Tuning a nanobody against an archaeal TATA-box-binding protein

The target is TATA-box-binding protein from Euryarchaeota, possibly a single domain of it. Its binding site spans two helical stretches and nearby loops, and the binder is a 123-residue nanobody. Every structure and binding effect described here is computed, not measured.

Target sequence: MASADLKTDLNLNAIALGLGLENIEYEPEQFPGLVYRIKQPKVVVLIFSSGKLVVTGGKSPEECEEGVHIVRMQLENMGLL

Starting nanobody: QVQLQESGGGLVQAGDSLRLSCAASGRIWSAAAMGWFRQAPGKEREFVAASPDGDSVMDSVKGRFTISRNNAKNTVYLQMNSLKPEDTAVYYCVAEVRKPSGGSYHGRLMNYWGQGTQVTVSS

A model of the two together, with the target as the first chain:
Amino acid sequence: MASADLKTDLNLNAIALGLGLENIEYEPEQFPGLVYRIKQPKVVVLIFSSGKLVVTGGKSPEECEEGVHIVRMQLENMGLL
Amino acid sequence: QVQLQESGGGLVQAGDSLRLSCAASGRIWSAAAMGWFRQAPGKEREFVAASPDGDSVMDSVKGRFTISRNNAKNTVYLQMNSLKPEDTAVYYCVAEVRKPSGGSYHGRLMNYWGQGTQVTVSS
Repeated sequence: MASADLKTDLNLNAIALGLGLENIEYEPEQFPGLVYRIKQPKVVVLIFSSGKLVVTGGKSPEECEEGVHIVRMQLENMGLL
Repeated sequence: QVQLQESGGGLVQAGDSLRLSCAASGRIWSAAAMGWFRQAPGKEREFVAASPDGDSVMDSVKGRFTISRNNAKNTVYLQMNSLKPEDTAVYYCVAEVRKPSGGSYHGRLMNYWGQGTQVTVSS
């Protein structure tokens, strides 16, 4: 498990649209975070509107850190960071 | 059920501007987001822009494309300025709608897609 702070507020509805519904679960009435499942490395990234990230499920700390990097780059590339 | 109708595509010259419109009908007032994707020949579909967050546009079009939304008309717009041949693609409108549910789940996000409108930019 790893955590990170992107240090900015995030619009989770826009992120869900950009990442694609087949890759995410976002039901804020049940859980405030957006659940993003990455296939390679196989990790789950929880994305919060506060800019906090929580990464779970990796086989190593390196996979969790790669998950953080992937999300940061994807959000930057979409102009959502 | 939501239906999306795009308009505003066409053939233009490099440097020109176009404004795409996407009108949504049906049960849209719960739309969580609206946006645009595009697909060029031989490429995968890519994100272009999302509303409601102002200038949430992909890096390659930042400064040239602007997304806006008219909630009274359930319409999203994509203003495309300084068009380049690499902007040539089919542009798809998408609406992200939280479907009301009385069953086991409270509101699921659903995507509805338009049929696409062709934008062709010649040099």

Numbering is sequential along each chain, with no antibody scheme applied. Initially, the binder's A33, F37, V94 and E96 surround target L17, while CDR2 reaches target N11, N77 and L80, and CDR3 extends toward target Y26 and E29. Each step is compared with the working design, the best one so far.

1. Is the G35D variant predicted to be the better binder? Prediction: no, far worse. The binder's G35, in CDR1, only grazes target L17, and with aspartate there is no reliable binding pose. A charged side chain probably finds neither room nor a polar partner beside that leucine. Glycine stays.

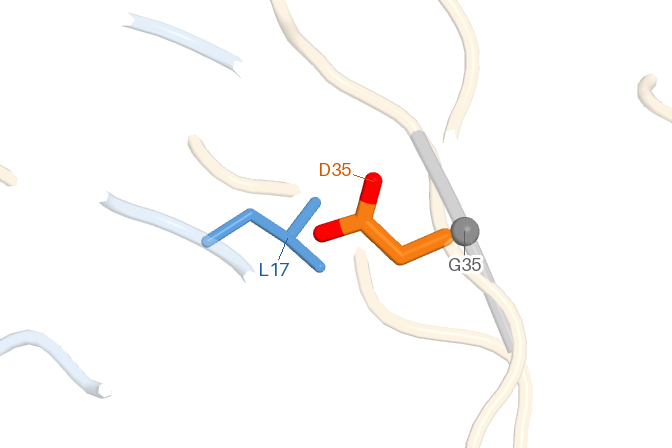
G35D laid onto the earlier pose, with the old residue in gray, the new one in orange and target L17 in blue. Here and below, any dashes link polar atoms that lie close in one sampled model; the text counts only contacts that most of the models share.

2. Where does P52A belong: stronger binder, weaker binder or no change? Prediction: stronger binder. In CDR2, proline brushes target N11, and alanine brushes both N11 and A14. Binder F37 gains contact with target G18, while binder A33 loses its packing on target N13. Removing the rigid proline may let the nanobody settle differently. P52A enters the working design.

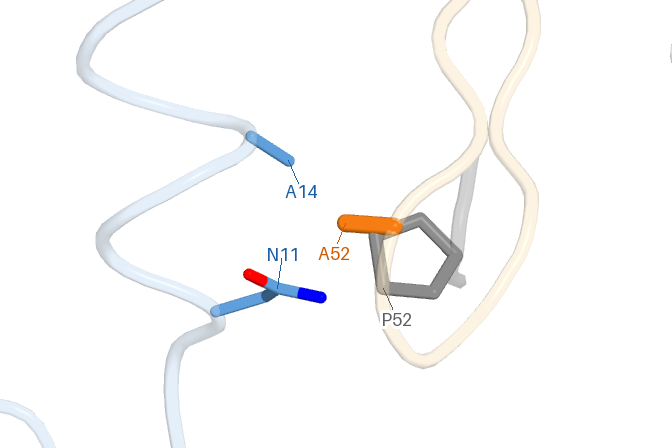
P52A beside target N11 and A14.

3. Weaker or stronger: the binder with E96T/L109I? Prediction: much weaker. In CDR3, E96 packs against target L17 and hydrogen-bonds to its backbone, whereas threonine hardly reaches it. I109 keeps target L21 but loses Y26, and binder R98 loses its hydrogen bond to the Y26 backbone. Either substitution could be responsible, and neither is kept.

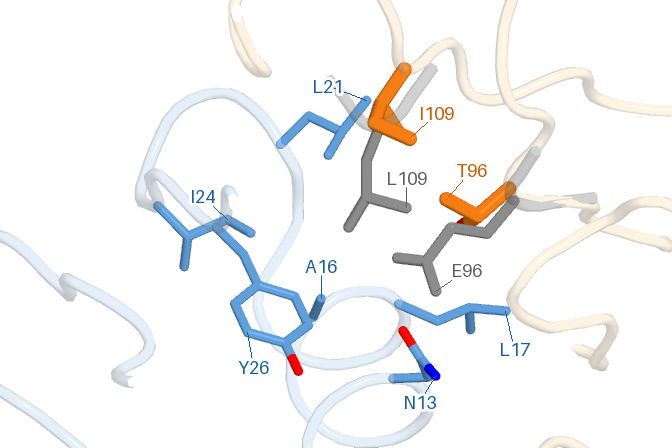
E96T/L109I among target residues including L17, L21 and Y26.

4. Does E96F/S101N lose or gain affinity relative to the working design? Prediction: it loses a great deal. F96 trades the hydrogen bond for contacts with target N13, A16, L17 and L21, and N101 gives up a faint contact with target E29. Binder A33 regains target N13, but R98 again loses its bond to target Y26. The bulky ring may displace CDR3, though its effect is not isolated. Both are dropped.

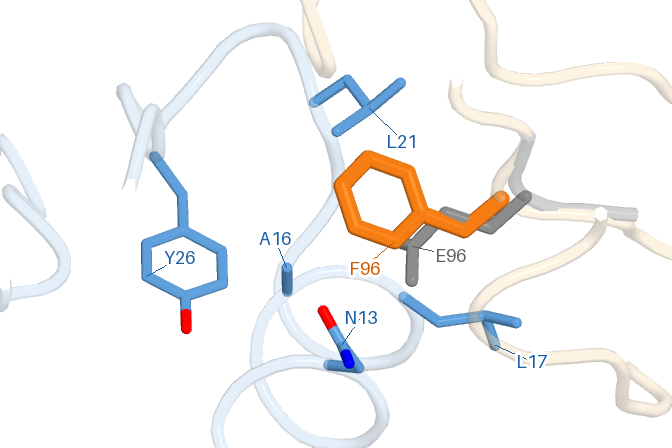
E96F with target N13, A16, L17, L21 and Y26.

5. Would swapping in M58L/R108N be an upgrade for binding? Prediction: no, a downgrade. In CDR2, M58 skims target N77, M78 and G79, while leucine settles against N77 alone. Binder position 108 stays at the fringe of target E27. The contact between binder F37 and target G18 disappears, which may contribute to the decline. The pair is set aside.

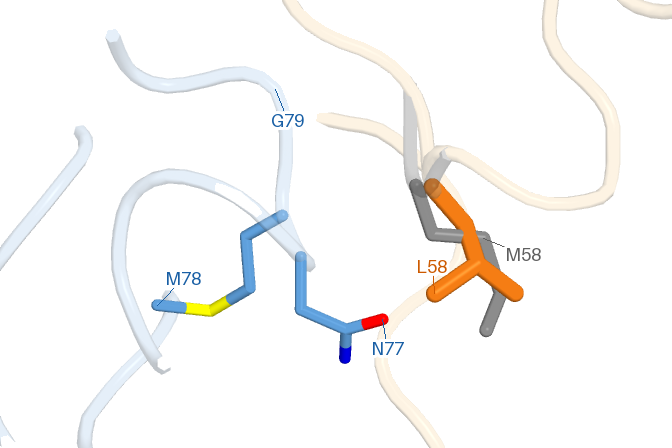
M58L near target N77, M78 and G79.

6. Does the G102P variant bind less or more avidly? Prediction: about equally avidly. Neither residue makes a lasting target contact from this CDR3 position. Nearby, binder R98 gains a salt bridge with target E27, and binder S104 and Y105 gain hydrogen bonds to target E29. These bring no clear benefit, perhaps because water competes for the same groups. G102 remains.

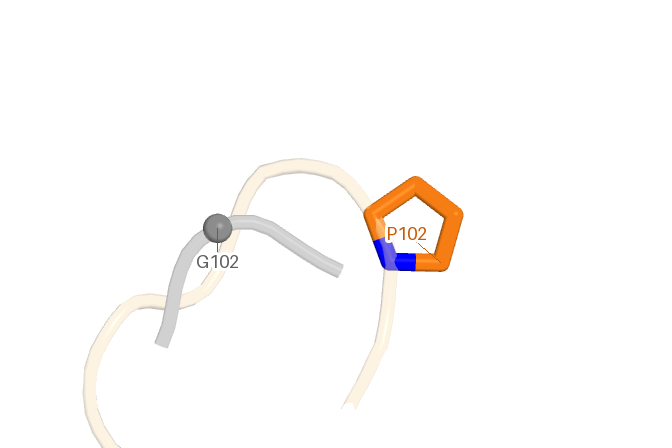
G102P, with the old binder laid onto the new pose and no target residue close enough to draw.

7. Is S56Q/V94H expected to make a better binder? Prediction: no, a far worse one. Binder S56 rests against target L80 and V94 against target L17, but the variant cannot be placed with confidence. A larger, polar histidine may disrupt the hydrophobic fit around L17, although glutamine could also contribute. Neither is carried forward.

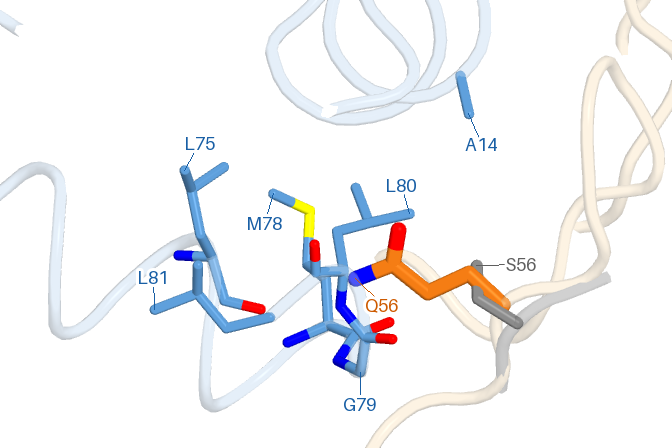
S56Q laid onto the earlier pose, near target A14, M78, G79 and L80.

8. Which bin fits D53E: stronger, weaker or no change? Prediction: no change. In the working design, this CDR2 aspartate only brushes target N11, and the longer glutamate does the same. A new salt bridge between binder R108 and target E27 makes no evident difference, so D53 stays.

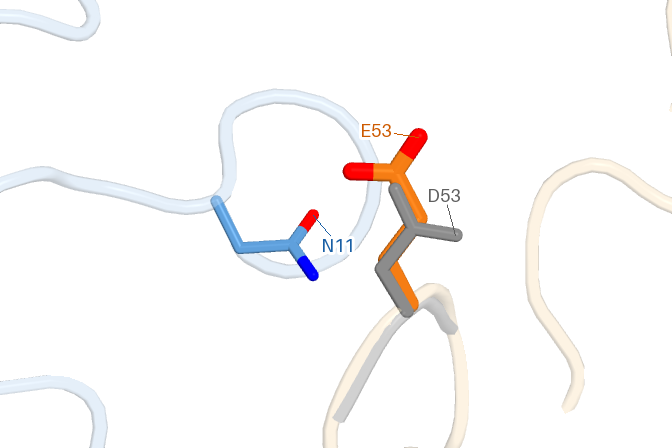
D53E next to target N11.

9. Is the binder weaker or stronger with E96L/N111M? Prediction: stronger. Leucine gives up the hydrogen bond to the target's L17 backbone but nestles against N13, L17 and L21. M111 keeps target L21 and adds L17, and binder A33 regains target N13. Unlike in steps 3 and 4, binder R98 keeps its bond to target Y26. The pair plausibly covers the two target leucines with nonpolar surface without disturbing CDR3. Both join the working design, their separate contributions unknown.

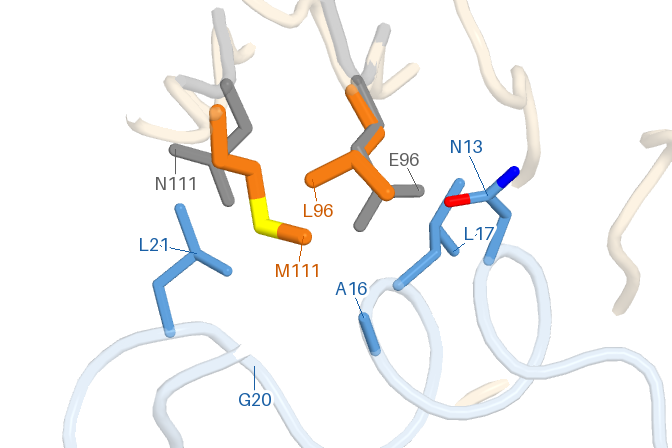
E96L/N111M with target N13, A16, L17, G20 and L21.

10. Does S56G bring a loss or a gain in affinity? Prediction: neither. Serine lies against target G79 and L80, whereas glycine only skims them and M78. Binder V57 gains a backbone-to-backbone hydrogen bond with target M78, which may offset the lost packing. The working design is unchanged.

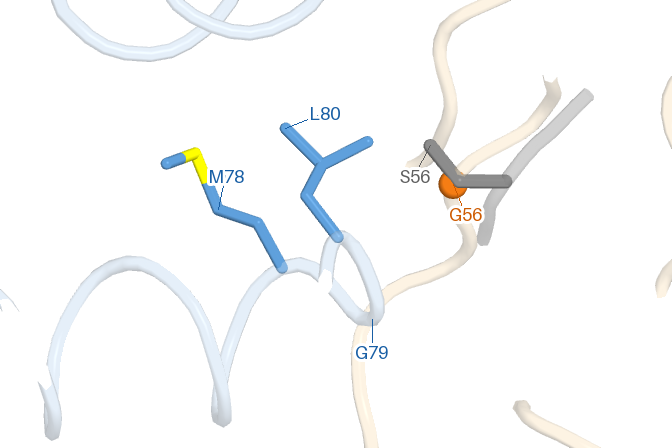
S56G alongside target M78, G79 and L80.

11. Suppose V94Y goes in: is that an upgrade? Prediction: no, a large downgrade. Valine contacts target L17, but tyrosine meets target F31 in a different binding pose. The ring is probably too large for the original space, in line with the histidine variant of step 7. Valine is retained.

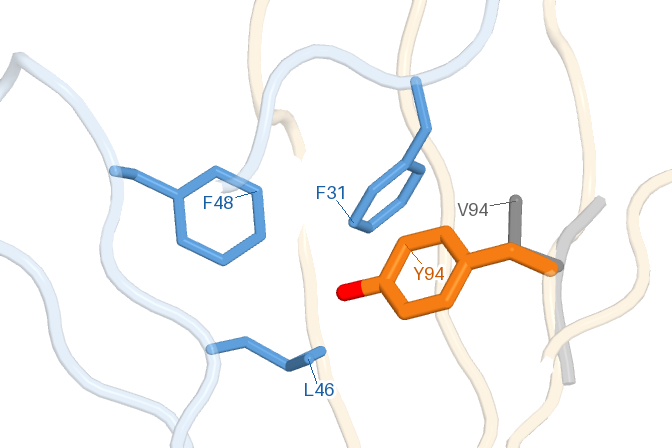
V94Y with target F31, L46 and F48, the old binder laid onto the new pose.

12. Does A52S make the nanobody bind less or more avidly? Prediction: about equally avidly. Alanine lightly touches target N11, N13 and A14, while serine hydrogen-bonds to N11. That bond may only repay the cost of stripping water from the hydroxyl. Alanine stays.

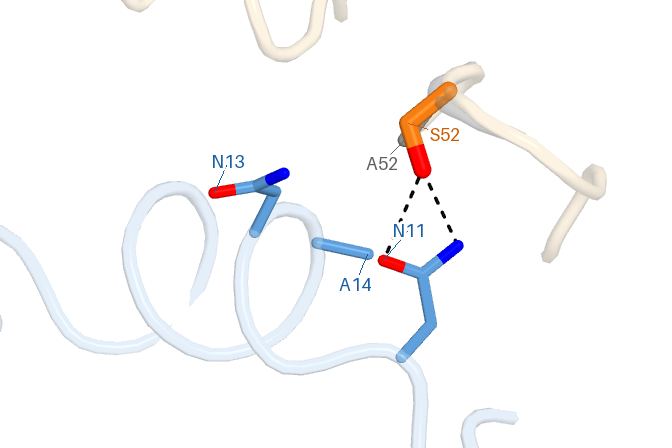
A52S near target N11, N13 and A14.

13. Is the S56I variant predicted to bind better? Prediction: no, far worse. Isoleucine keeps serine's contact with target L80 and exchanges G79 for A14. Those contacts do not explain so large a drop, though a side chain that branches next to the backbone may fit poorly here. The substitution is discarded.

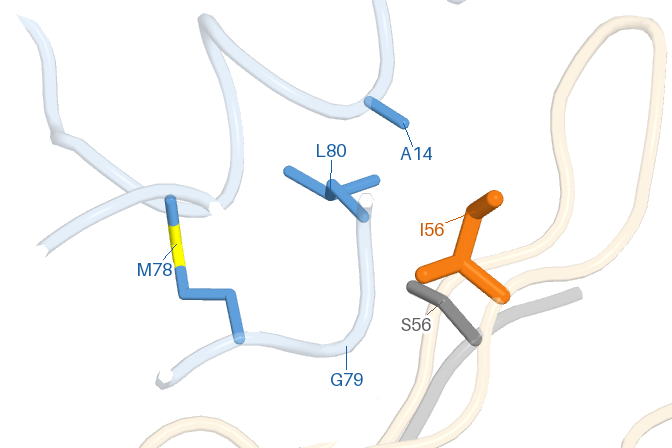
S56I with target A14, M78, G79 and L80.

14. How does S56Y sort: stronger binder, weaker binder or no change? Prediction: stronger binder. Where serine meets target G79 and L80, tyrosine spans N11, A14 and L80, and binder M58 now presses against target M78. The flat ring seems to bridge the two sides of the site with a reach that isoleucine lacks. S56Y joins the working design.

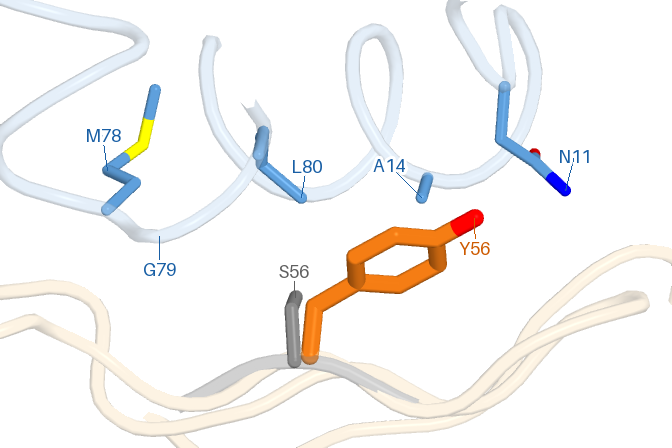
S56Y with target N11, A14, M78, G79 and L80.

15. Weaker or stronger with M58A/S101D? Prediction: neither. Alanine reduces methionine's packing against target M78 to glancing contacts with N77, M78 and G79. Binder position 101 has no stable target contact before or after. The methionine therefore looks dispensable, unless the two substitutions offset each other. Neither is adopted.

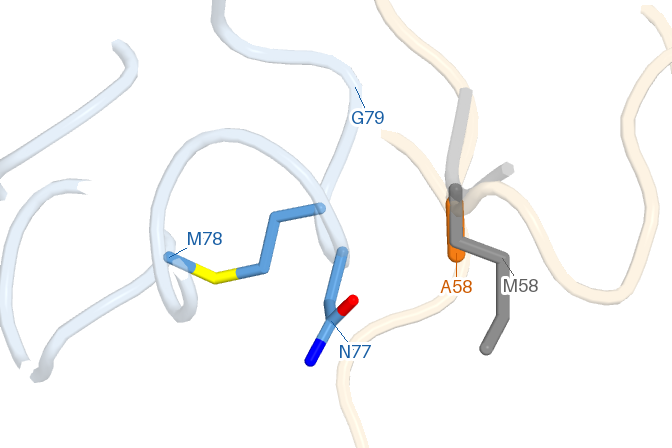
M58A beside target N77, M78 and G79.

16. Does the A50F variant lose or gain affinity? Prediction: it loses heavily. The binder's A50, in CDR2, sits just within reach of target A14 and L17, and phenylalanine leaves no dependable pose. Light contact apparently does not mean there is room for a ring. A50 remains.

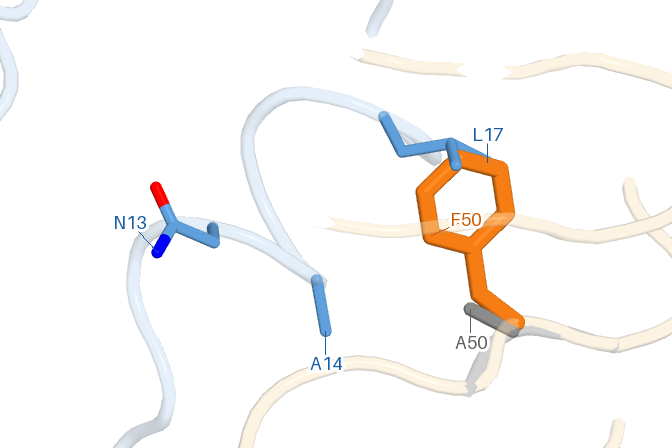
A50F laid onto the earlier pose, with target N13, A14 and L17.

17. Would G35W be an upgrade for binding? Prediction: no, a steep downgrade. In place of glycine's faint contact with target L17, tryptophan meets target A14, G18, M78 and L80 and hydrogen-bonds to the M78 backbone. These contacts belong to a different pose, however. Together with G35D, this suggests that the original arrangement has little space at position 35. Glycine is kept.

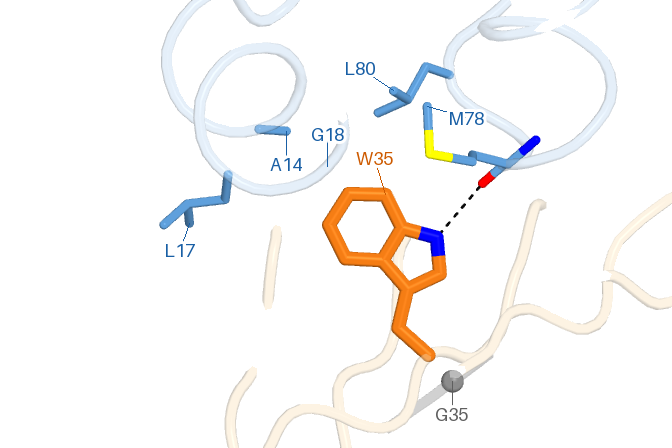
G35W with target A14, L17, G18, M78 and L80, the old binder laid onto the new pose.

The best design overall carries P52A/S56Y/E96L/N111M. It is predicted to bind far better than the starting nanobody, and its interface is modelled with confidence.

Final nanobody: QVQLQESGGGLVQAGDSLRLSCAASGRIWSAAAMGWFRQAPGKEREFVAASADGDYVMDSVKGRFTISRNNAKNTVYLQMNSLKPEDTAVYYCVALVRKPSGGSYHGRLMMYWGQGTQVTVSS

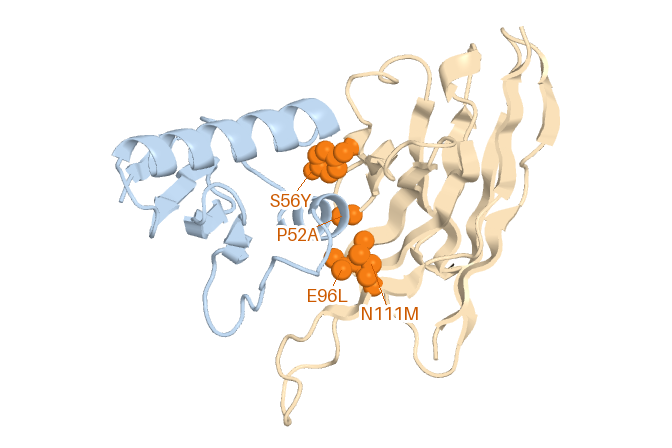
The final complex, with the target in pale blue, the binder in pale orange and the side chains of P52A/S56Y/E96L/N111M as orange spheres.

For this target, the predictions favor a close-fitting, nonpolar cover over L17 and L21. The binder's A33, F37, F47 and V94 surround target L17, the L96 and M111 pair contacts both leucines, and L109 links target L21 and Y26. Hydrogen bonds to the target backbone flank this patch, from binder D59 to N77 and from binder R98 to Y26. In CDR2, the predictions favor a small alanine or serine at position 52 and a tyrosine at 56 that reaches from target N11 to L80.

They disfavor bulky or charged replacements for binder G35, rings at 50 and 94, and isoleucine at 56, and variants that lose the R98 bond to target Y26 also fare badly. Extra polar contacts with target N11, E27 or E29 bring no clear predicted gain, so the fit around the target's leucines deserves attention first.